# Fitting an antibody to a DUF3256 protein

A loop tyrosine, one residue along from a proline, is the landmark of this site on a DUF3256 domain-containing protein from Prevotella. The site also includes nonpolar side chains on strands and a scattering of aspartates and asparagines. The binder is an antibody Fv. All structures and binding outcomes here are predictions from modeled complexes, not measurements.

Target sequence: MKKLLIFALLFCSQLSLQAQTDSLNIREVFKLMPDSLLPYLTQNNRLDMIDFMDAKMKAAVDNQLGGESEMTYLSDDSLCIKMNESMTLELKMSRDEKEPIVLMKRTYQITERQKEILIGRYSSSWRPISDVSVKSTLLKRDEEMLEKSYF

Starting design: VH: EVQLLESGGGLVQPGGSLRLSCAASGFTLSSYAMSWVRQAPGKGLEWVSSIGRSRGDTYYADSVKGRFTISRDNSKNTLYLQMNSLRAEDTAVYYCARYYGFRASDKGDESVWGQGTTVTVSS VL: QAVLTQPASLSASPGASASLTCTLRSGISVGIYFLYWYQQKPGSPPQYLLRYFTVLDKQQGSGVPSRFSGSKDASANAGILLISGLQSEDEADYYCMILQNFRQVFGGGTKLTVL

Predicted complex (target, then binder):
């Protein structure tokens, strides 16, 4: 009796921990994103973007660059933010691994025909995993090859 | 004409308090992120504190956190820095600065600095 | 260990060009930061010169001559302020700044002497 009760309490505690981890989606991951990785959107900006998207409103906020940023896409596993005229941020959760992984793609428009793309891999608690630095690309094919490798 | 005018500096003993003011004219202060930046004699620029637009999120350098409070009064178009528990190393010229505007193409989006007010902390 | 490193001094002749560097600490990529540049003459407050992110995302301060320009050197992890056609009034201290973790981080400044 006491051993069964103790096991049931430990099992319930373990299920509660697992349920909290399994309920994480891109919204919660984005809210926890380190300021060092997202230096131009405040915590309130991030909360507002999510609230606006969930309300089917234009999810635009005033950024710390003197302009406007807009979240243009939000699902349970991915989001896209137009940071400004030349910078886009995309996040995607991958659950193909034992632990969830966050894939982060930054795209910078360098010239009208040249982009620079940075891709990073992170745990759901924003711990860096092995990165692959990204190159300037002149062609859409190069971008698609890189994305297939990591997104 | 966009202007920032600091006031409230002076001589104070260690442990004392001062309140700096920055009167803004030619723009709406709450439409911009505002900062206090200081410069000790013969030294470089050191950021002290910032306040965000509209919502007013506040940020502090580690050296002043817990002692200094940034605030603004939108009805007076004025920024404040309340400085408590002053130390000798707080001796500097304190500048009020506007850093962030609403639109990148607007000339009002550029950084604008005041003339500064001098704080001397000495026994 | 400083977040931003600038050379303490630089000298150049009138009419020449000066290239002022602002190097970010290892582990902090210049590619994701806007670089802000300021000029300060003795006895005066700092004056905003320009900000630079990319060739398509940059801003010149009001009244700042076009001979002042910004760029980045990714291989050196540095921002660059280029001053061409140097004039005697360009003699000043120059500071770079980035916004990191919503904190403004200044470099130590470069004293430019025009000889």
């Amino acid at each position: 009796m006491k051993k069964l009760l103790i096991f049931a309490l430990l099992f319930c505690s373990q299920l509660s921990l697992q349920a909290q981890t399994d309920s994480l989606n891109i919204r919660e991951v984005f809210k926890l994103m380190p300021d060092s990785l997202l230096p131009y959107l405040t915590q309130n900006n991030r909360l507002d973007m999510i609230d606006f998207m969930d309300a089917k409103m234009k999810a635009a906020v005033d950024n710390q660059l003197g302009g406007e940023s807009e979240m243009t896409y939000l699902s349970d596993d991915s989001l896209c933010i137009k940071m400004n005229e030349s910078m886009t941020l995309e996040l995607k959760m991958s659950r193909d691994e034992k632990e969830p992984i966050v894939l982060m793609k930054r795209t910078y428009q360098i010239t009208e025909r040249q982009k620079e793309i940075l891709i990073g891999r992170y745990s759901s608690s924003w711990r860096p995993i092995s990165d692959v630095s990204v190159k300037s690309t002149l062609l859409k094919r190069d971008e698609e090859m890189l994305e297939k490798s990591y997104f | 004409e966009v202007q920032l005018l600091e006031s409230g500096g002076g001589l104070v003993q260690p442990g004392g308090s001062l309140r700096l003011s920055c009167a803004a004219s030619g723009f709406t202060l709450s439409s911009y992120a505002m900062s206090w930046v200081r410069q000790a004699p013969g030294k470089g620029l050191e950021w002290v504190s910032s306040i965000g637009r509209s919502r007013g999120d506040t940020y502090y350098a580690d050296s002043v956190k817990g002692r200094f409070t940034i605030s603004r009064d939108n009805s007076k178009n004025t920024l404040y820095l309340q400085m408590n528990s002053l130390r000798a190393e707080d001796t500097a010229v304190y500048y009020c600065a506007r850093y962030y505007g609403f639109r990148a193409s607007d000339k009002g989006d550029e950084s604008v600095w005041g003339q500064g007010t001098t704080v001397t902390v000495s026994s | 260990q400083a977040v931003l490193t600038q050379p303490a001094s630089l000298s150049a002749s009138p009419g020449a060009s000066a290239s002022l560097t602002c190097t970010l600490r290892s582990g902090i990529s210049v590619g994701i930061y806007f670089l802000y540049w300021y000029q300060q003459k003795p006895g005066s407050p700092p004056q905003y010169l320009l900000r630079y992110f990319t060739v398509l995302d940059k801003q010149q301060g009001s009244g700042v001559p076009s001979r002042f320009s910004g760029s980045k050197d990714a291989s050196a992890n540095a921002g660059i302020l280029l001053i061409s056609g140097l004039q005697s009034e360009d003699e000043a201290d120059y500071y770079c700044m980035i916004l990191q973790n919503f904190r403004q981080v200044f470099g130590g400044g470069t004293k430019l002497t025009v000889l």

Numbering is sequential along each chain. In the starting model, light-chain Phe34 rests against target Tyr40 and Leu65, light-chain CDR-L2 covers the strand residues Met87, Tyr108 and Ile110 of the target, and CDR-L3 follows the target loop from Asp35 to Thr42. The heavy chain adds mostly polar contacts, including a salt bridge from its Arg55 to target Asp48. Each variant is built on the running best and compared with it.

## The light-chain loops around target Tyr40

With light-chain Phe34Tyr and Val55Asp, the antibody is predicted to bind the target less readily. Beforehand, light-chain Phe34 makes a backbone hydrogen bond to target Tyr40 alongside its ring contacts, while light-chain Val55 only grazes target Ile110. The variant cannot be placed reliably, so its contacts are unknown. A charge beside an isoleucine could be costly, but this pair cannot show which mutation is responsible. The starting design remains the running best.

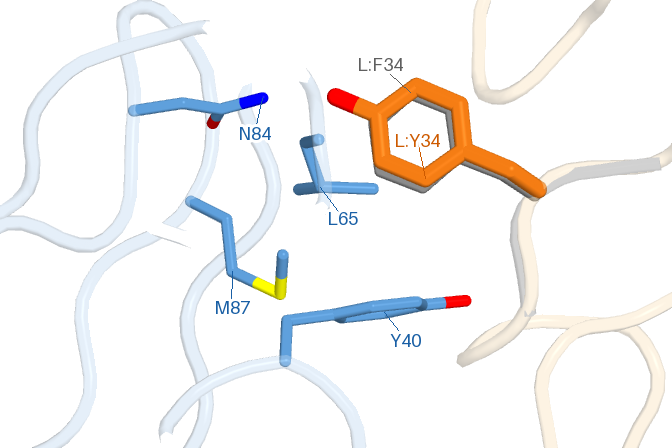
Light-chain Phe34Tyr laid onto the earlier pose, with the old side chain gray, the new one orange, and target Tyr40, Leu65, Asn84 and Met87 blue. Each close-up shows one of several predicted models, with close polar atoms joined by dashes; some don't hold up in repeat predictions, and the text doesn't count them.

The predicted effect of light-chain Gly31Pro and Phe102Ile on binding is strongly positive. The glycine only brushes target Tyr108, whereas the proline settles against target Leu118. The phenylalanine spreads across target Asp35, Pro39 through Thr42, and Gln64, whereas the smaller isoleucine just reaches Gln64.

Other contacts shift too. Light-chain Ile32 meets target Leu37, and light-chain Asn101 exchanges its hydrogen bond to the backbone of target Ser36 for one to Asp35 and a backbone pairing with Pro39. Light-chain Arg51 loses its hydrogen bond to the backbone of target Leu65. Proline may stiffen CDR-L1, and isoleucine may let CDR-L3 sit more comfortably, but neither can be credited alone. Both mutations are carried forward.

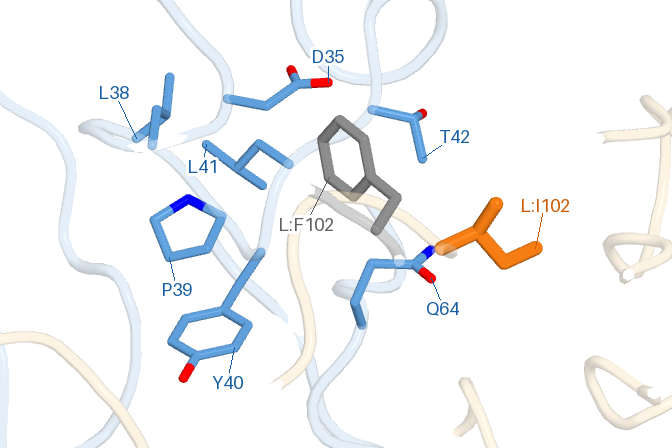
Light-chain Phe102Ile beside target Asp35, Pro39, Tyr40, Thr42 and Gln64.

Checked in silico, light-chain Val55Tyr with Gln100Val looks like a large downgrade. Position 55 goes from a faint touch on target Ile110 to no lasting contact. The glutamine skims target Ser36 and Pro39, while its valine replacement lies against target Asp35. Heavy-chain Asp57 also loses its hydrogen bond to target Asn44. One possible cost is that valine screens a carboxylate from water without offering it a polar partner: a new contact need not be a favorable one.

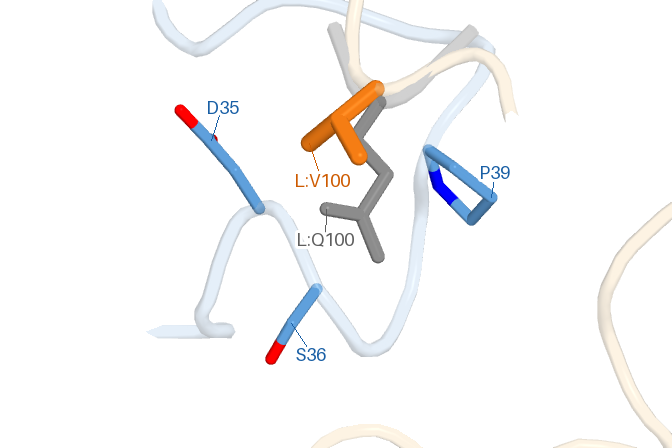
Light-chain Gln100Val near target Asp35, Ser36 and Pro39.

Given light-chain Phe34Leu and Phe53Leu, the antibody is expected to bind far less readily. In the running best, the first ring lies on target Tyr40 and Leu65, and the second on target Met87 and Tyr108. No dependable arrangement emerges for the variant. Leucine keeps the hydrophobicity but lacks a broad, flat face, so shape may matter at one or both positions. Both phenylalanines stay.

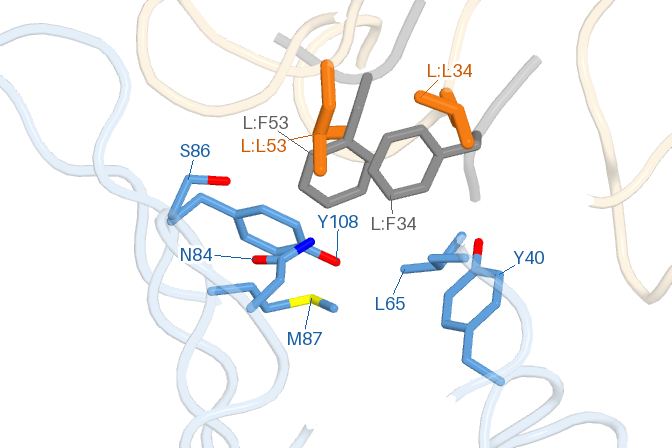
Light-chain Phe34Leu and Phe53Leu with target Tyr40, Leu65, Met87 and Tyr108.

## CDR-H3 and the target strands beside CDR-L2

The computed effect of heavy-chain Arg103Glu on binding is neutral. The arginine makes only glancing contact with target Gly66 and Gly67, and the glutamate finds no consistent partner. When a charge reversal changes so little, the side chain probably contributes little to the interface. The running best is unchanged.

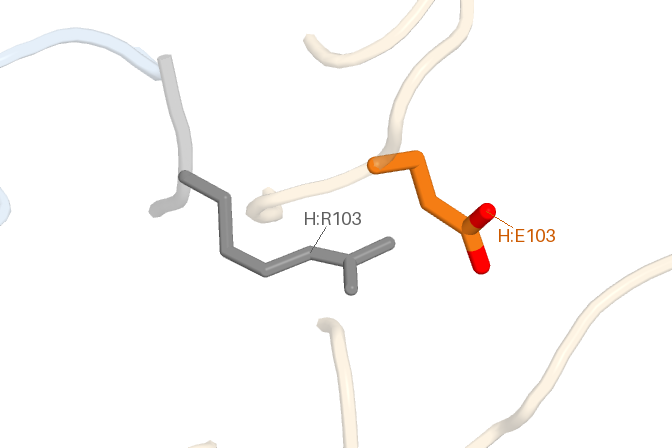
Heavy-chain Arg103Glu, with the old binder laid onto the new pose and no target residue close enough to draw.

In the model, light-chain Phe53Tyr looks like a major step down. Both rings sit against target Met87 and Tyr108, so the contacts do not explain the loss. The only chemical difference is a hydroxyl, which may crowd the site or be buried without a hydrogen-bond partner. Because the mutation is made alone, the predicted preference for phenylalanine belongs to this position.

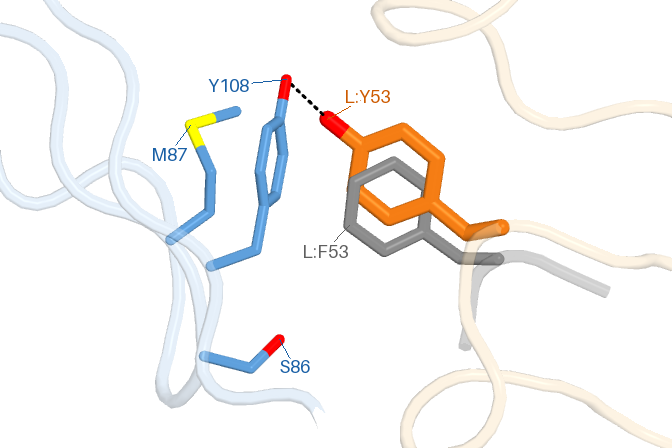
Light-chain Phe53Tyr beside target Ser86, Met87 and Tyr108.

Carrying heavy-chain Ala104Tyr, the antibody is predicted to bind about as before. The alanine lightly touches target Gly66, and the much larger tyrosine holds no stable contact. Extra bulk seems to have nothing to engage here, and the mutation is not kept.

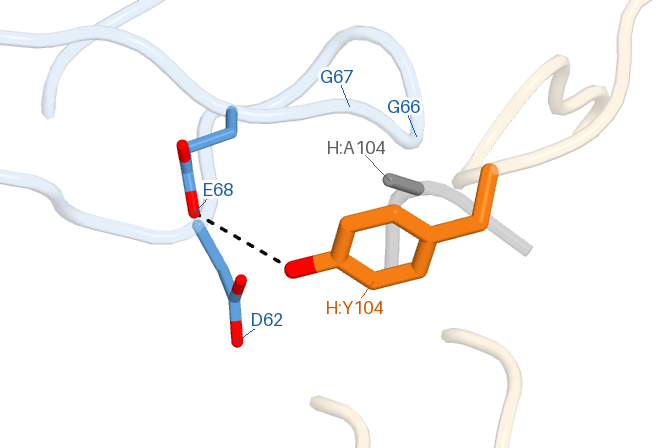
Heavy-chain Ala104Tyr near target Asp62, Gly66, Gly67 and Glu68.

Together, heavy-chain Phe102Asn and Arg103Val have a roughly neutral effect on predicted binding. In the running best, the phenylalanine leans on target Asp62, while the asparagine merely grazes target Gly66. The valine gives up the arginine's faint contacts with target Gly66 and Gly67. This stretch of CDR-H3 appears to tolerate quite different side chains, but the running best stands.

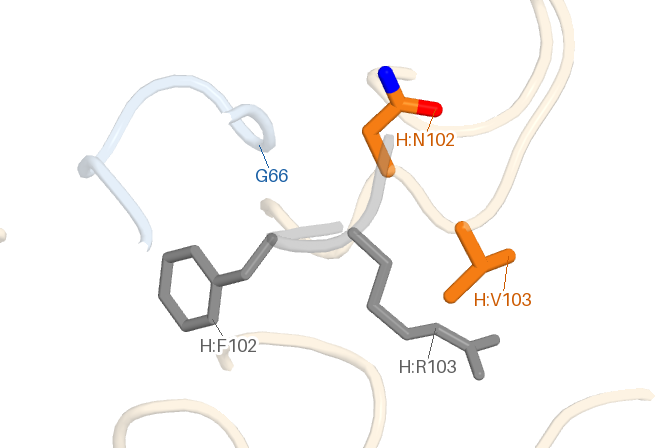
Heavy-chain Phe102Asn and Arg103Val near target Gly66, with the old binder laid onto the new pose.

Modeled as a pair, light-chain Phe53Tyr and Leu56Ser look like a severe downgrade. Before the change, the phenylalanine contacts target Met87 and Tyr108, and the leucine lies along target Ile110, Thr111 and Glu112. The variant has no trustworthy placement. Serine would offer less nonpolar surface, but Phe53Tyr already causes a large predicted loss alone, so any separate cost of Leu56Ser is unknown.

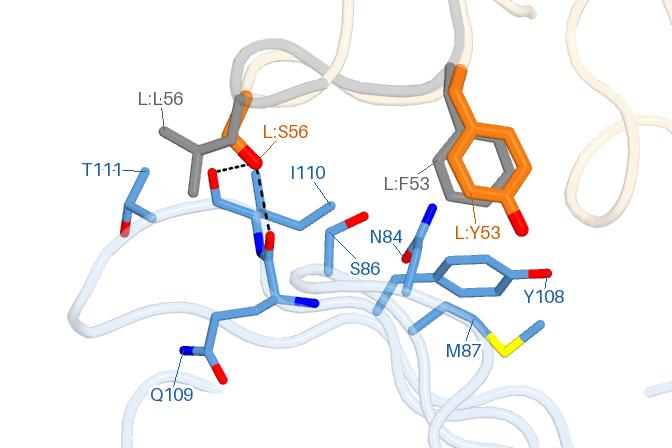
Light-chain Leu56Ser and Phe53Tyr with target Met87, Tyr108, Ile110 and Thr111.

## Around target Asn84 and Asp35

With light-chain Asp57Ser and Asn101Phe, the antibody is computed to bind much less readily. In the running best, the aspartate hydrogen-bonds to target Asn84 and Ser86. The asparagine hydrogen-bonds to target Asp35, touches Thr42 and pairs backbones with Pro39. The variant's position is too uncertain to assign contacts. Serine has a shorter reach and a phenyl ring cannot replace an amide's hydrogen bonds, so either mutation could disrupt these polar links. Neither is kept.

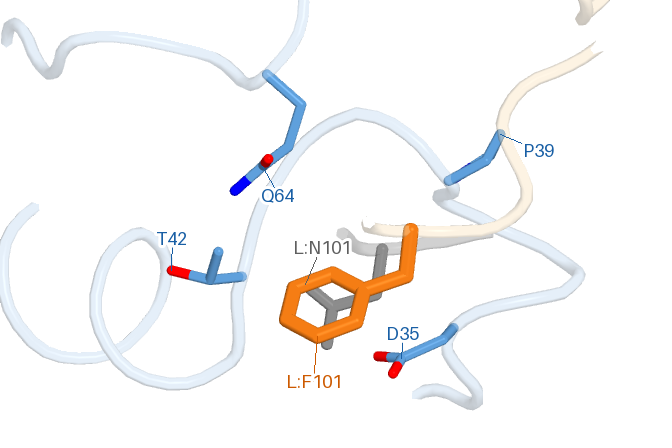
Light-chain Asn101Phe among target Asp35, Pro39, Thr42 and Gln64.

The predicted effect of light-chain Phe34Tyr alone is positive. Tyrosine preserves the backbone hydrogen bond to target Tyr40 and the ring contacts with Tyr40 and Leu65, and adds a hydrogen bond to target Asn84. Light-chain Asp57 loses its own bond to that asparagine, but it and light-chain Phe53 now rest against target Ser86. Light-chain Leu56 gains a backbone pairing with target Ile110.

This variant becomes the running best. The added hydroxyl apparently finds a partner here, which the same substitution at light-chain position 53 does not. The result also points to light-chain Val55Asp as the likely liability in the first variant, although the surrounding sequence has since changed.

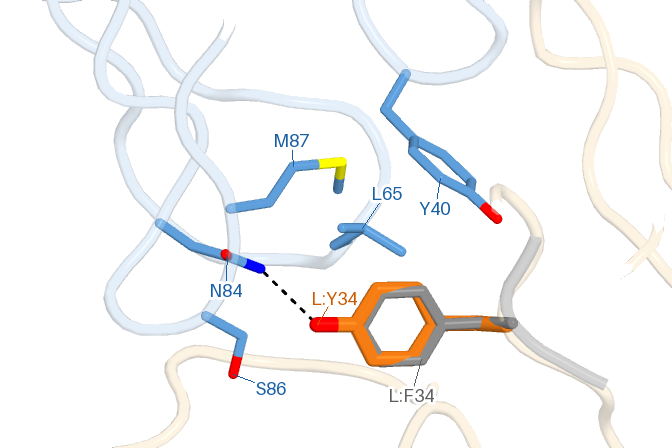
Light-chain Phe34Tyr with target Tyr40, Leu65, Asn84, Ser86 and Met87.

Checked computationally, light-chain Tyr34Phe with Asn101Gly looks like a steep downgrade. The first mutation removes the hydroxyl that reaches target Asn84, and the second removes the side chain that engages target Asp35. No reliable complex is obtained. Undoing the previous gain probably accounts for part of the loss, and a flexible glycine may also loosen the backbone pairing with target Pro39.

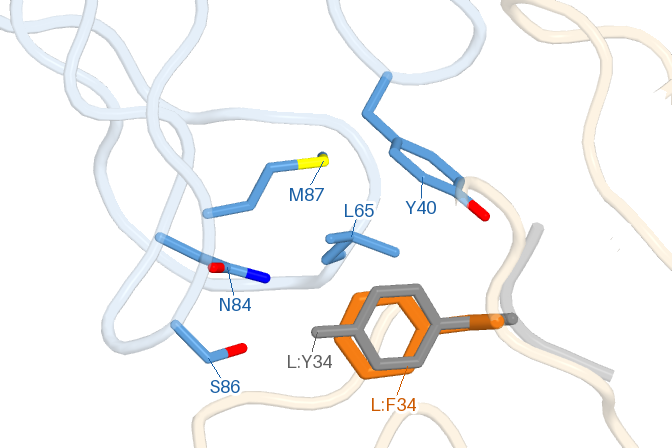
Light-chain Tyr34Phe near target Tyr40, Leu65 and Asn84.

## Both chains around target Leu65

Bearing heavy-chain Phe102Tyr and light-chain Tyr34Ser, the antibody is predicted to bind far less readily. Heavy-chain position 102 goes from skimming target Gly66 to lying against Leu65 and Asn84, with a backbone hydrogen bond to Leu65. Heavy-chain Arg53 gains hydrogen bonds to the backbones of target Asn63 and Gly67, and heavy-chain Asp57 nestles against target Asn44.

The light-chain serine, however, keeps only a slight touch on target Tyr40, losing the tyrosine's packing and hydrogen bonds. That loss plausibly outweighs the added heavy-chain contacts, though neither mutation is tested alone.

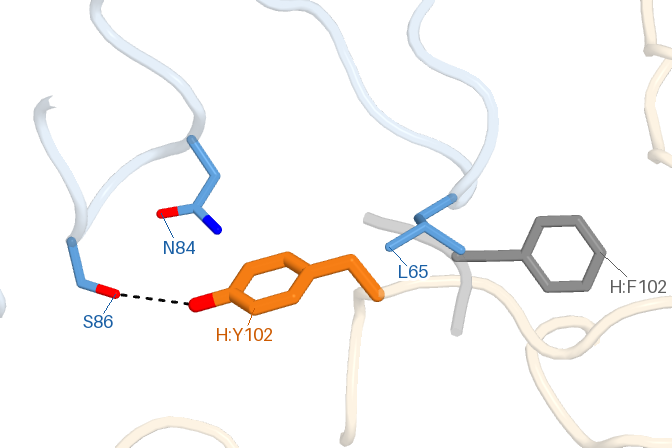
Heavy-chain Phe102Tyr near target Leu65, Asn84 and Ser86, with the old binder laid onto the new pose.

The modeled effect of heavy-chain Arg53Lys and light-chain Tyr34Glu on binding is strongly negative. In the running best, the arginine forms a salt bridge with target Asp62, and the tyrosine links target Tyr40, Leu65 and Asn84. The variant cannot be positioned with confidence. Lysine at least retains the positive charge, whereas glutamate puts a carboxylate where an aromatic ring sits, making it the likelier, though unproven, cause.

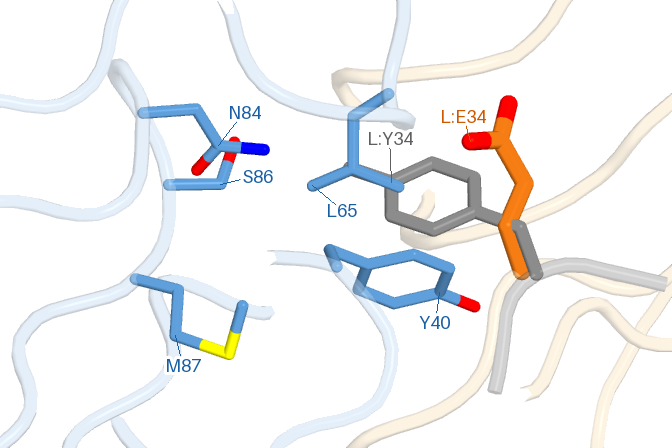
Light-chain Tyr34Glu beside target Tyr40, Leu65, Asn84 and Met87.

## The whole interface

The overall best design carries light-chain Gly31Pro, Phe34Tyr and Phe102Ile. Its predicted binding ranks far above that of the start, with moderate confidence in the modeled interface.

Final design: VH: EVQLLESGGGLVQPGGSLRLSCAASGFTLSSYAMSWVRQAPGKGLEWVSSIGRSRGDTYYADSVKGRFTISRDNSKNTLYLQMNSLRAEDTAVYYCARYYGFRASDKGDESVWGQGTTVTVSS VL: QAVLTQPASLSASPGASASLTCTLRSGISVPIYYLYWYQQKPGSPPQYLLRYFTVLDKQQGSGVPSRFSGSKDASANAGILLISGLQSEDEADYYCMILQNIRQVFGGGTKLTVL

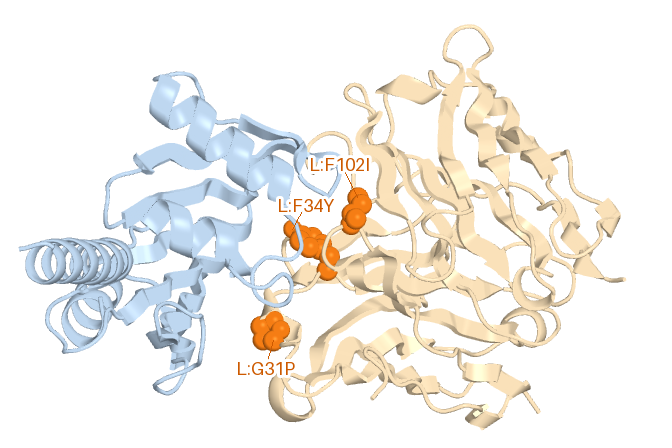
The final complex, with the target pale blue, the binder pale orange and side chains that differ from the start as orange spheres.

The predictions favor an interface led by light-chain aromatics: tyrosine at position 34, covering target Tyr40 and Leu65 while reaching Asn84, and phenylalanine at position 53, against target Met87 and Tyr108. They also favor light-chain Pro31 and Ile102 as a pair, beside target Leu118 and Gln64 respectively.

Supporting positions, none tested alone, appear worth preserving. Light-chain Asn101 and Asp57 supply polar partners for target Asp35 and Ser86, and light-chain Leu56 offers nonpolar surface to target Ile110. Heavy-chain Arg53 and Arg55 balance the charges of target Asp62 and Asp48.

Changes confined to heavy-chain positions 102 to 104 make little predicted difference. The models argue against tyrosine at light-chain position 53 and, less directly, against losing the ring at light-chain position 34, removing the amide at light-chain position 101, or placing aspartate or tyrosine at light-chain position 55.